A helical tryptophan, with loops bearing charged side chains nearby, is the most distinctive residue at this site on the target, a bacterial STAS domain-containing protein. The binder is a nanobody. All structures and binding outcomes here come from computer prediction, not measurement.

Target sequence: MPKVEVRISGAPEKEKIQSKLAFSAIVKGDVIIQSRLESDATLNDHLVWLWGMLKNERRFLKTLQAEGARISCHCTTSKREIHLLPNAAEMIHLLGIELIIETKSSS

Starting nanobody: QVQLVESGGGLVQAGGSLRLSCAASESLSSFFAMGWFRQAPGPEREFVATIRYSGGITYYRNSVKGRFTISRDNAKNTVYLQMNNMKPEDTAVYYCAANRRIISSYPEDYDYWGQGTQVTVSS

The two are predicted to dock like this:
Amino acid sequence: MPKVEVRISGAPEKEKIQSKLAFSAIVKGDVIIQSRLESDATLNDHLVWLWGMLKNERRFLKTLQAEGARISCHCTTSKREIHLLPNAAEMIHLLGIELIIETKSSS
Amino acid sequence: QVQLVESGGGLVQAGGSLRLSCAASESLSSFFAMGWFRQAPGPEREFVATIRYSGGITYYRNSVKGRFTISRDNAKNTVYLQMNNMKPEDTAVYYCAANRRIISSYPEDYDYWGQGTQVTVSS
Repeated sequence: MPKVEVRISGAPEKEKIQSKLAFSAIVKGDVIIQSRLESDATLNDHLVWLWGMLKNERRFLKTLQAEGARISCHCTTSKREIHLLPNAAEMIHLLGIELIIETKSSS
Repeated sequence: QVQLVESGGGLVQAGGSLRLSCAASESLSSFFAMGWFRQAPGPEREFVATIRYSGGITYYRNSVKGRFTISRDNAKNTVYLQMNNMKPEDTAVYYCAANRRIISSYPEDYDYWGQGTQVTVSS
């Protein structure tokens, strides 16, 4: 089942970022926004959830990237088939961030 | 001050149906999301279903998809859980919960809770 989060790496002033971005945490030096849906929700459900949290922060994200931060959405899944619907693809495009999908071998 | 009161629990045979109700003491519009959680013997309350007030968007635990339906009646300030094709593993105390900030499957994101209603599914 997919596990999905946005990671902001390499940014200064991480506590200011955390206070501005709801439900974020600092983990190993990165600012993380983890999807609050269960891990067995679909990738598209998780991306819609993250869009709802971040759509009004797009300018802020661009400012962080201009200051050298690397911002990406990470998805970890064991599924062999990954469905990315057009609306979720558009949301990633509009956020201006990379989607990274890490597949683990299924048992 | 906020009160959530569950009703509709009881004993049902496997394959049967029950409908739970959760009456809120204020307008449902004051909440961002409402949901149902359940607790069987074990350490945690388990997410069942949640509904966002705006737009009525719903999310379900996978093991209940296609069998359970969350819905609401805004005029009665009531949220429902229709449970069909019930299985012994659905046996639990079911809790209604609400919060004013987020759609979530995690119990710690919910600020208001009912007292719970027992649901028992006989095999």

Numbering is sequential along each chain, with no antibody scheme. Initially, the binder's CDR3 meets target F23, W49 and the R36–E38 loop, with E108 and D109 forming salt bridges to R36. CDR2 and the framework reach target L37, E38, D40 and D45. Mutations are always in the binder, and each variant is compared with the parent sequence, the best design so far.

### Variant 1: I103F

I103F, in CDR3, ranks better and is kept. Phenylalanine preserves the backbone hydrogen bond to target W49 and adds packing against L37 and W49, plausibly by covering more nonpolar surface. Elsewhere, binder N62 loses its hydrogen bond to target D40, and binder R52 comes close to the like-charged target K55.

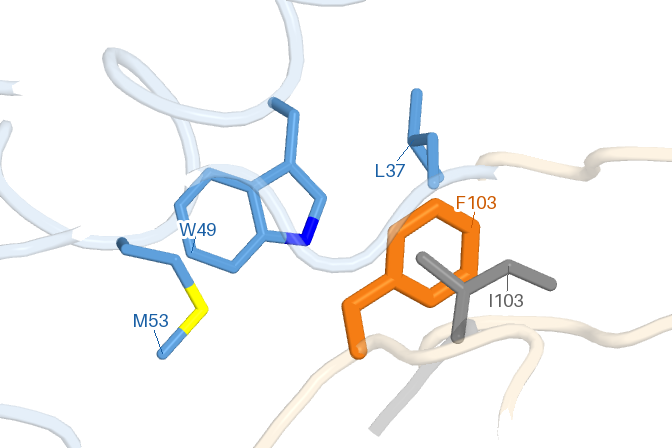
I103F beside target L37, W49 and M53, with the old side chain gray, the new one orange and target residues blue. Throughout, dashed lines are the polar contacts of just the one model drawn; some don't hold up in repeat predictions, and the text doesn't count them.

### Variant 2: S105Q

S105Q, in CDR3, is strongly disfavored by the calculation and is dropped. Serine hydrogen-bonds to the backbone of target R36 and E38. The variant cannot be placed reliably, so it is only a guess that the longer glutamine fits poorly in this parent.

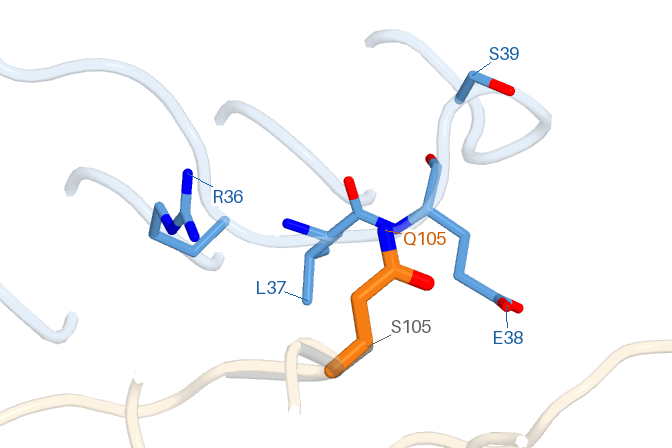
S105Q laid onto the parent's pose, near target R36, L37, E38 and S39.

### Variant 3: I102T

I102T, in CDR3, is expected to hurt, and the parent stands. Isoleucine rests against target R36 and W49. Threonine is smaller and more polar, and probably covers them less well, though its pose is uncertain.

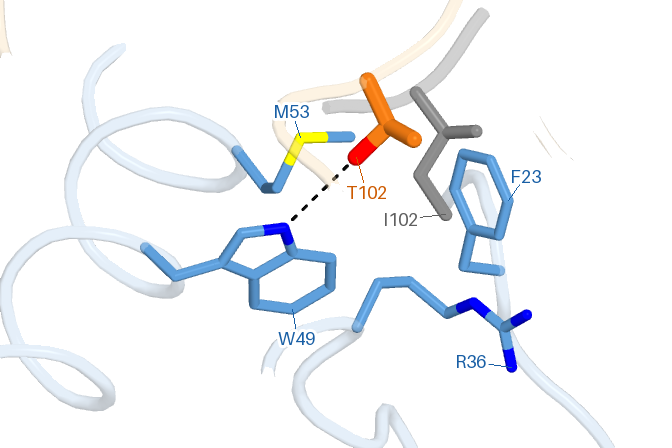
I102T near target F23, R36, W49 and M53.

### Variant 4: R52Q and Y59T

Together, R52Q and Y59T in CDR2 rank far worse and are discarded. They remove both the positive charge near target K55 and a ring lying against target L37 and A41. No dependable pose emerges, and the two effects cannot be separated.

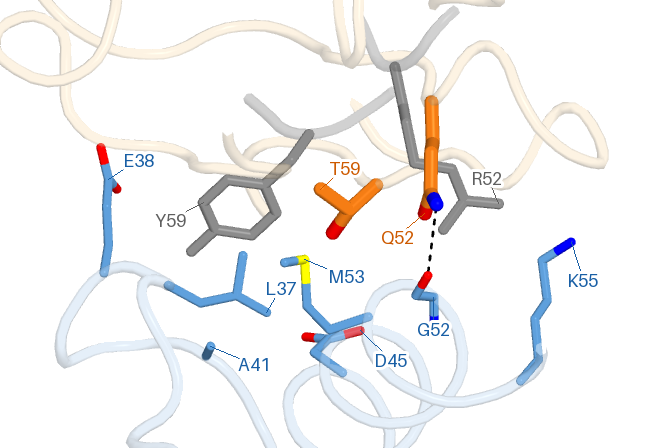
R52Q and Y59T with target L37, E38, A41, D45, G52, M53 and K55.

### Variant 5: R52L

R52L alone is predicted to boost binding greatly and is carried forward. Leucine settles against target G52, where the lack of a side chain leaves the helix surface accessible. Binder S54 gains a hydrogen bond to target K55, although binder F103 loses touch with L37. Replacing charge repulsion with nonpolar contact is the likely benefit.

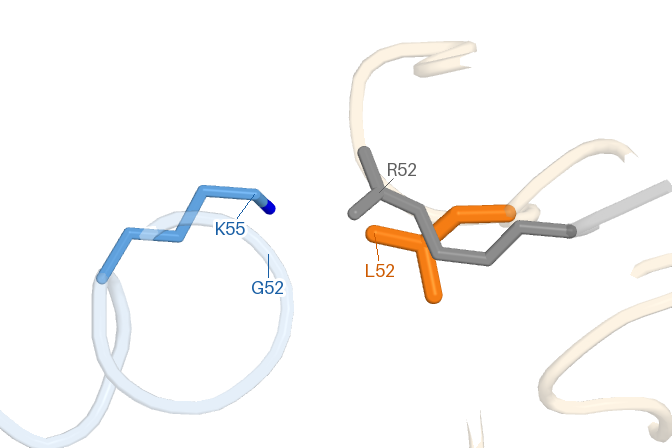
R52L beside target G52 and K55.

### Variant 6: S105Q

On this parent, S105Q is computed to be highly unfavorable and is not kept. Serine here touches target L37 and hydrogen-bonds to the backbone on either side. Glutamine again leaves the docking unresolved, so R52L is not enough to accommodate it.

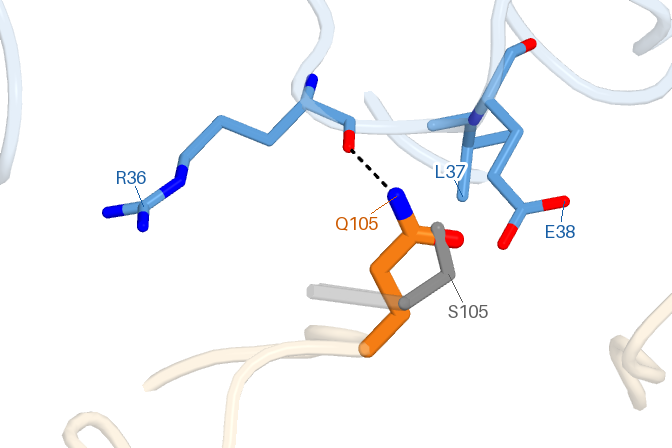
S105Q beside target R36, L37 and E38.

### Variant 7: F32V and Y106F

F32V in CDR1 with Y106F in CDR3 is favored by the calculation, and both join the parent sequence. Valine gives up the contact with target M53. F106 still lies against target R36 and L37 but, lacking a hydroxyl, drops the hydrogen bond to the L37 backbone. Binder I102 regains target F23, while binder R61 loses its salt bridge to E38. These contacts don't readily explain the gain.

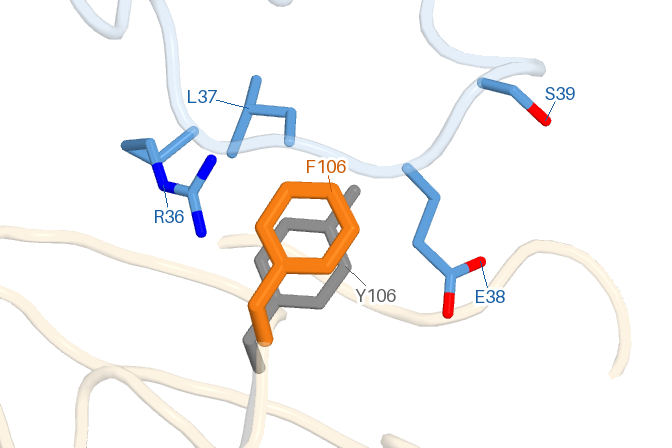
Y106F beside target R36, L37, E38 and S39.

### Variant 8: S54D, F103L and S105Q

S54D in CDR2, combined with F103L and S105Q, ranks better, and all are kept. D54 trades hydrogen bonds to target K55 and N56 for a salt bridge with K55. L103 keeps the packing and backbone hydrogen bond at target W49 but leaves M53, which binder V32 now touches. Q105 retains the hydrogen bonds to the target's R36 and E38 backbone and leans on L37 and E38. Binder Y53 and Y59 gain hydrogen bonds to target N56 and the D45 backbone, respectively.

No single mutation can take the credit. Glutamine at 105 apparently depends on its surroundings, perhaps including the smaller residue at 103.

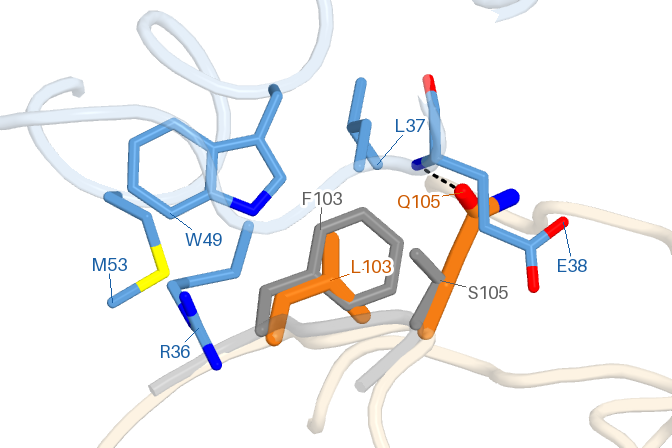
S105Q and F103L with target R36, L37, E38, W49 and M53.

### Variant 9: Y59V

Y59V is predicted to diminish binding sharply and is rejected. Tyrosine spans target L37, D45 and W49 and hydrogen-bonds to the backbone of the latter two. Valine keeps only the L37 contact, suggesting that the position needs tyrosine's reach and polar tip.

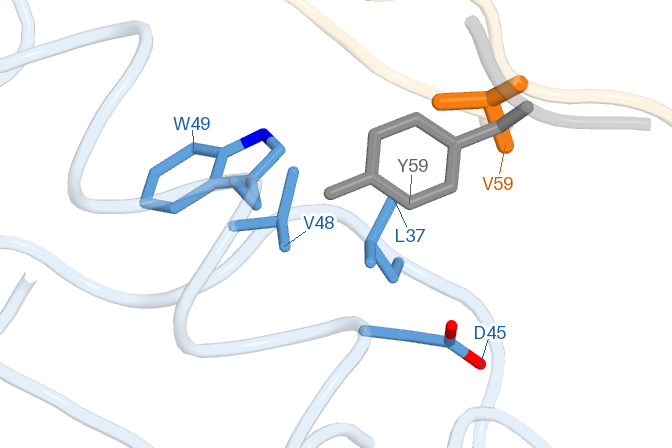
Y59V near target L37, D45, V48 and W49.

### Variant 10: I57R, I102T and F106Y

I57R in CDR2, with I102T and F106Y, is strongly disfavored, leaving the parent unchanged. There is no trustworthy pose. Arginine puts a charge where isoleucine touched target V48, and F106Y restores a hydroxyl near the target loop. I102T, already unfavorable alone, replaces the side chain covering target F23, R36 and W49 and may well contribute.

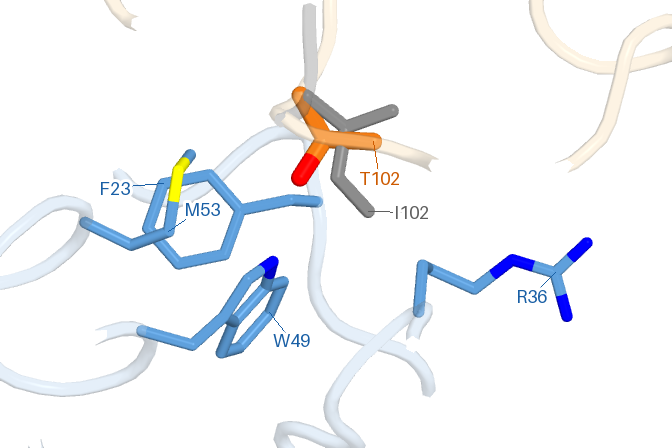
I102T laid onto the parent's pose, near target F23, R36, W49 and M53.

### Variant 11: Y53W, L103I and F106Y

Y53W in CDR2, plus L103I and F106Y, ranks far worse and is set aside. Tryptophan lacks the hydroxyl of Y53, which hydrogen-bonded to target N56, and isoleucine changes the branching beside target W49. Earlier designs carried both I103 and Y106, so without a reliable pose the cause remains open.

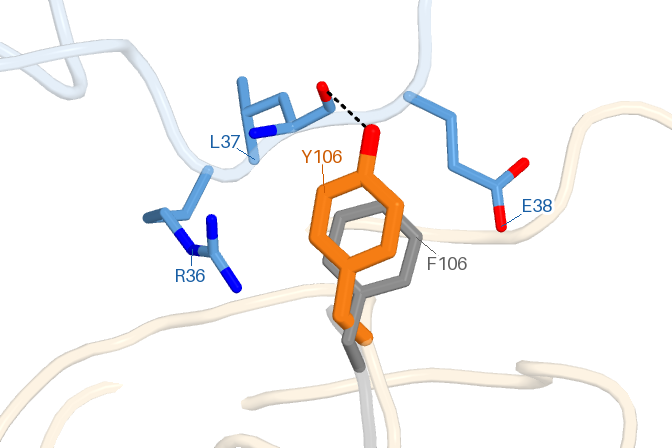
F106Y beside target R36, L37 and E38.

### Variant 12: Y59N and E108Q

Y59N with E108Q in CDR3 is expected to hurt badly, and neither is kept. Asparagine is probably too short to span target L37, D45 and W49, while neutral glutamine cannot form the salt bridge to target R36. Either could explain why the model finds no convincing placement.

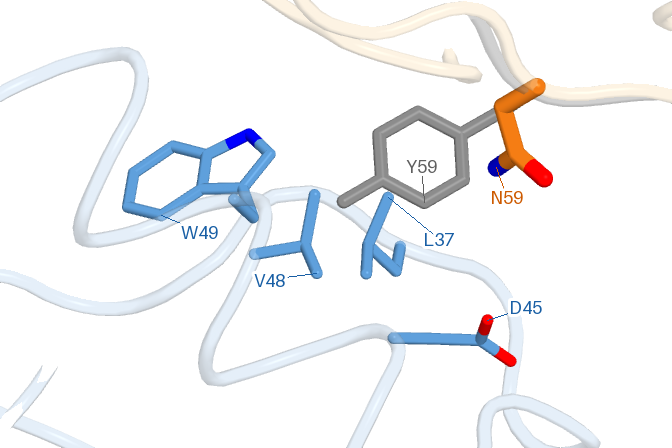
Y59N laid onto the parent's pose, near target L37, D45, V48 and W49.

### Variant 13: D54R and I57M

D54R and I57M are computed to be very unfavorable together and are dropped. R54 touches target N56 but forfeits the K55 salt bridge. M57 keeps target V48 and adds G52, while binder V32 and Y53 lose their contacts with target M53 and N56. The charge reversal is the likelier culprit, though it is not tested alone.

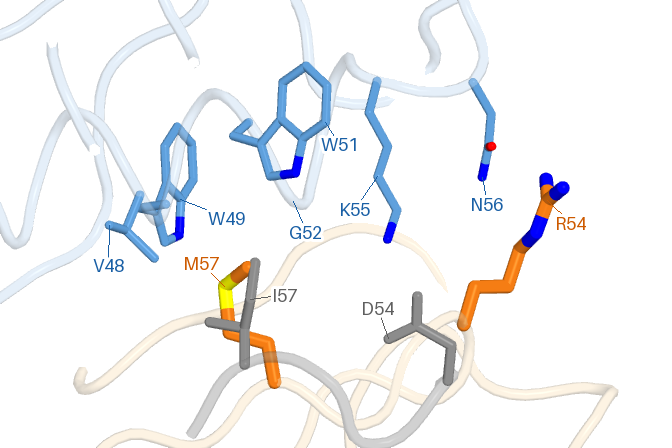
I57M and D54R with target V48, W49, W51, G52, K55 and N56.

### Variant 14: D54I, L103Y and F106E

The calculation heavily disfavors D54I, L103Y and F106E together, so the parent stays. The mutations remove the charge paired with target K55, add bulk beside W49 and put an acid near E38. Any might contribute, but the pose is too uncertain to say.

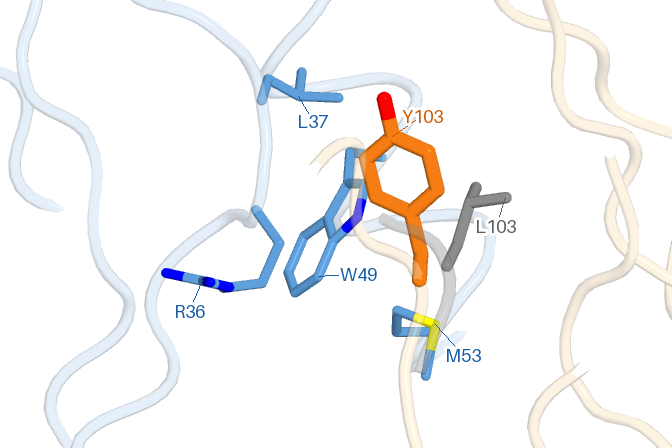
L103Y laid onto the parent's pose, near target R36, L37, W49 and M53.

### Variant 15: F106Q

F106Q ranks far worse and is discarded. Phenylalanine lies across target R36, L37 and E38, and glutamine yields no clear binding mode. Since tyrosine also served here earlier, the loop seems to prefer a broad aromatic face to a flexible polar chain.

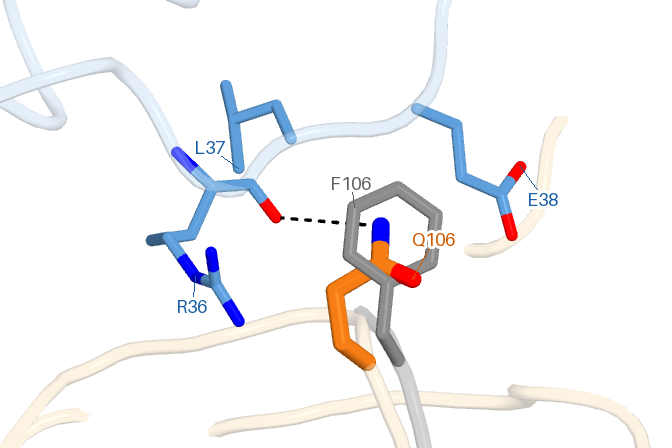
F106Q beside target R36, L37 and E38.

### Variant 16: L52E, Y59V and Q105K

L52E, Y59V and Q105K together are predicted to diminish binding severely and are not adopted. Charges replace the leucine against target G52 and the glutamine beside the R36–E38 loop. The docking is uncertain, and Y59V was very unfavorable by itself, so little can be concluded about either charge.

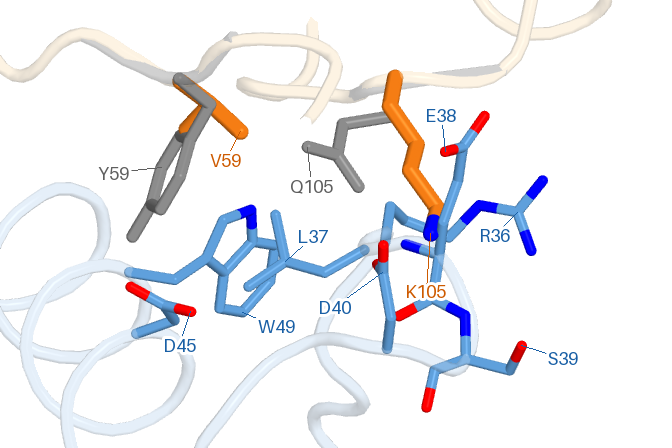
Q105K and Y59V laid onto the parent's pose, near target R36, L37, E38, S39, D40, D45 and W49.

### What the predictions favor

The best design overall is variant 8, which ranks far better than the start and has a confidently predicted interface. Its net mutations are F32V, R52L, S54D, I103L, S105Q and Y106F.

Final nanobody: QVQLVESGGGLVQAGGSLRLSCAASESLSSFVAMGWFRQAPGPEREFVATILYDGGITYYRNSVKGRFTISRDNAKNTVYLQMNNMKPEDTAVYYCAANRRILSQFPEDYDYWGQGTQVTVSS

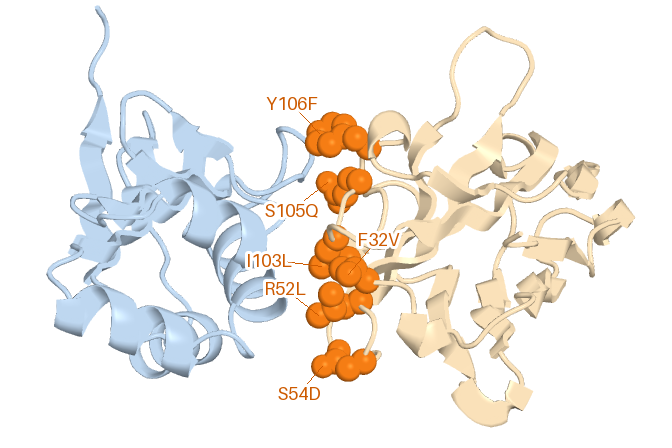
The final complex, with the target pale blue, the binder pale orange and side chains that differ from the start as orange spheres.

Around target W49, the predictions favor nonpolar cover from binder I102 and a leucine or phenylalanine at 103, with Y59 bridging from L37 to the helix backbone. Further along the helix, they favor leucine at 52 against target G52. The best design also places I57 against target V48, Y53 by N56 and an acid at 54 facing K55, though these are never tested singly.

Along the target's R36–E38 loop, the favored arrangement has backbone hydrogen bonds from binder position 105, an aromatic ring at 106, and acids at 108 and 109 paired with R36. Serine suits 105, whereas glutamine is favored only in combination with other mutations.

The predictions argue against positive charge near target K55, shortening binder Y59, and replacing I102 or F106 with smaller polar side chains.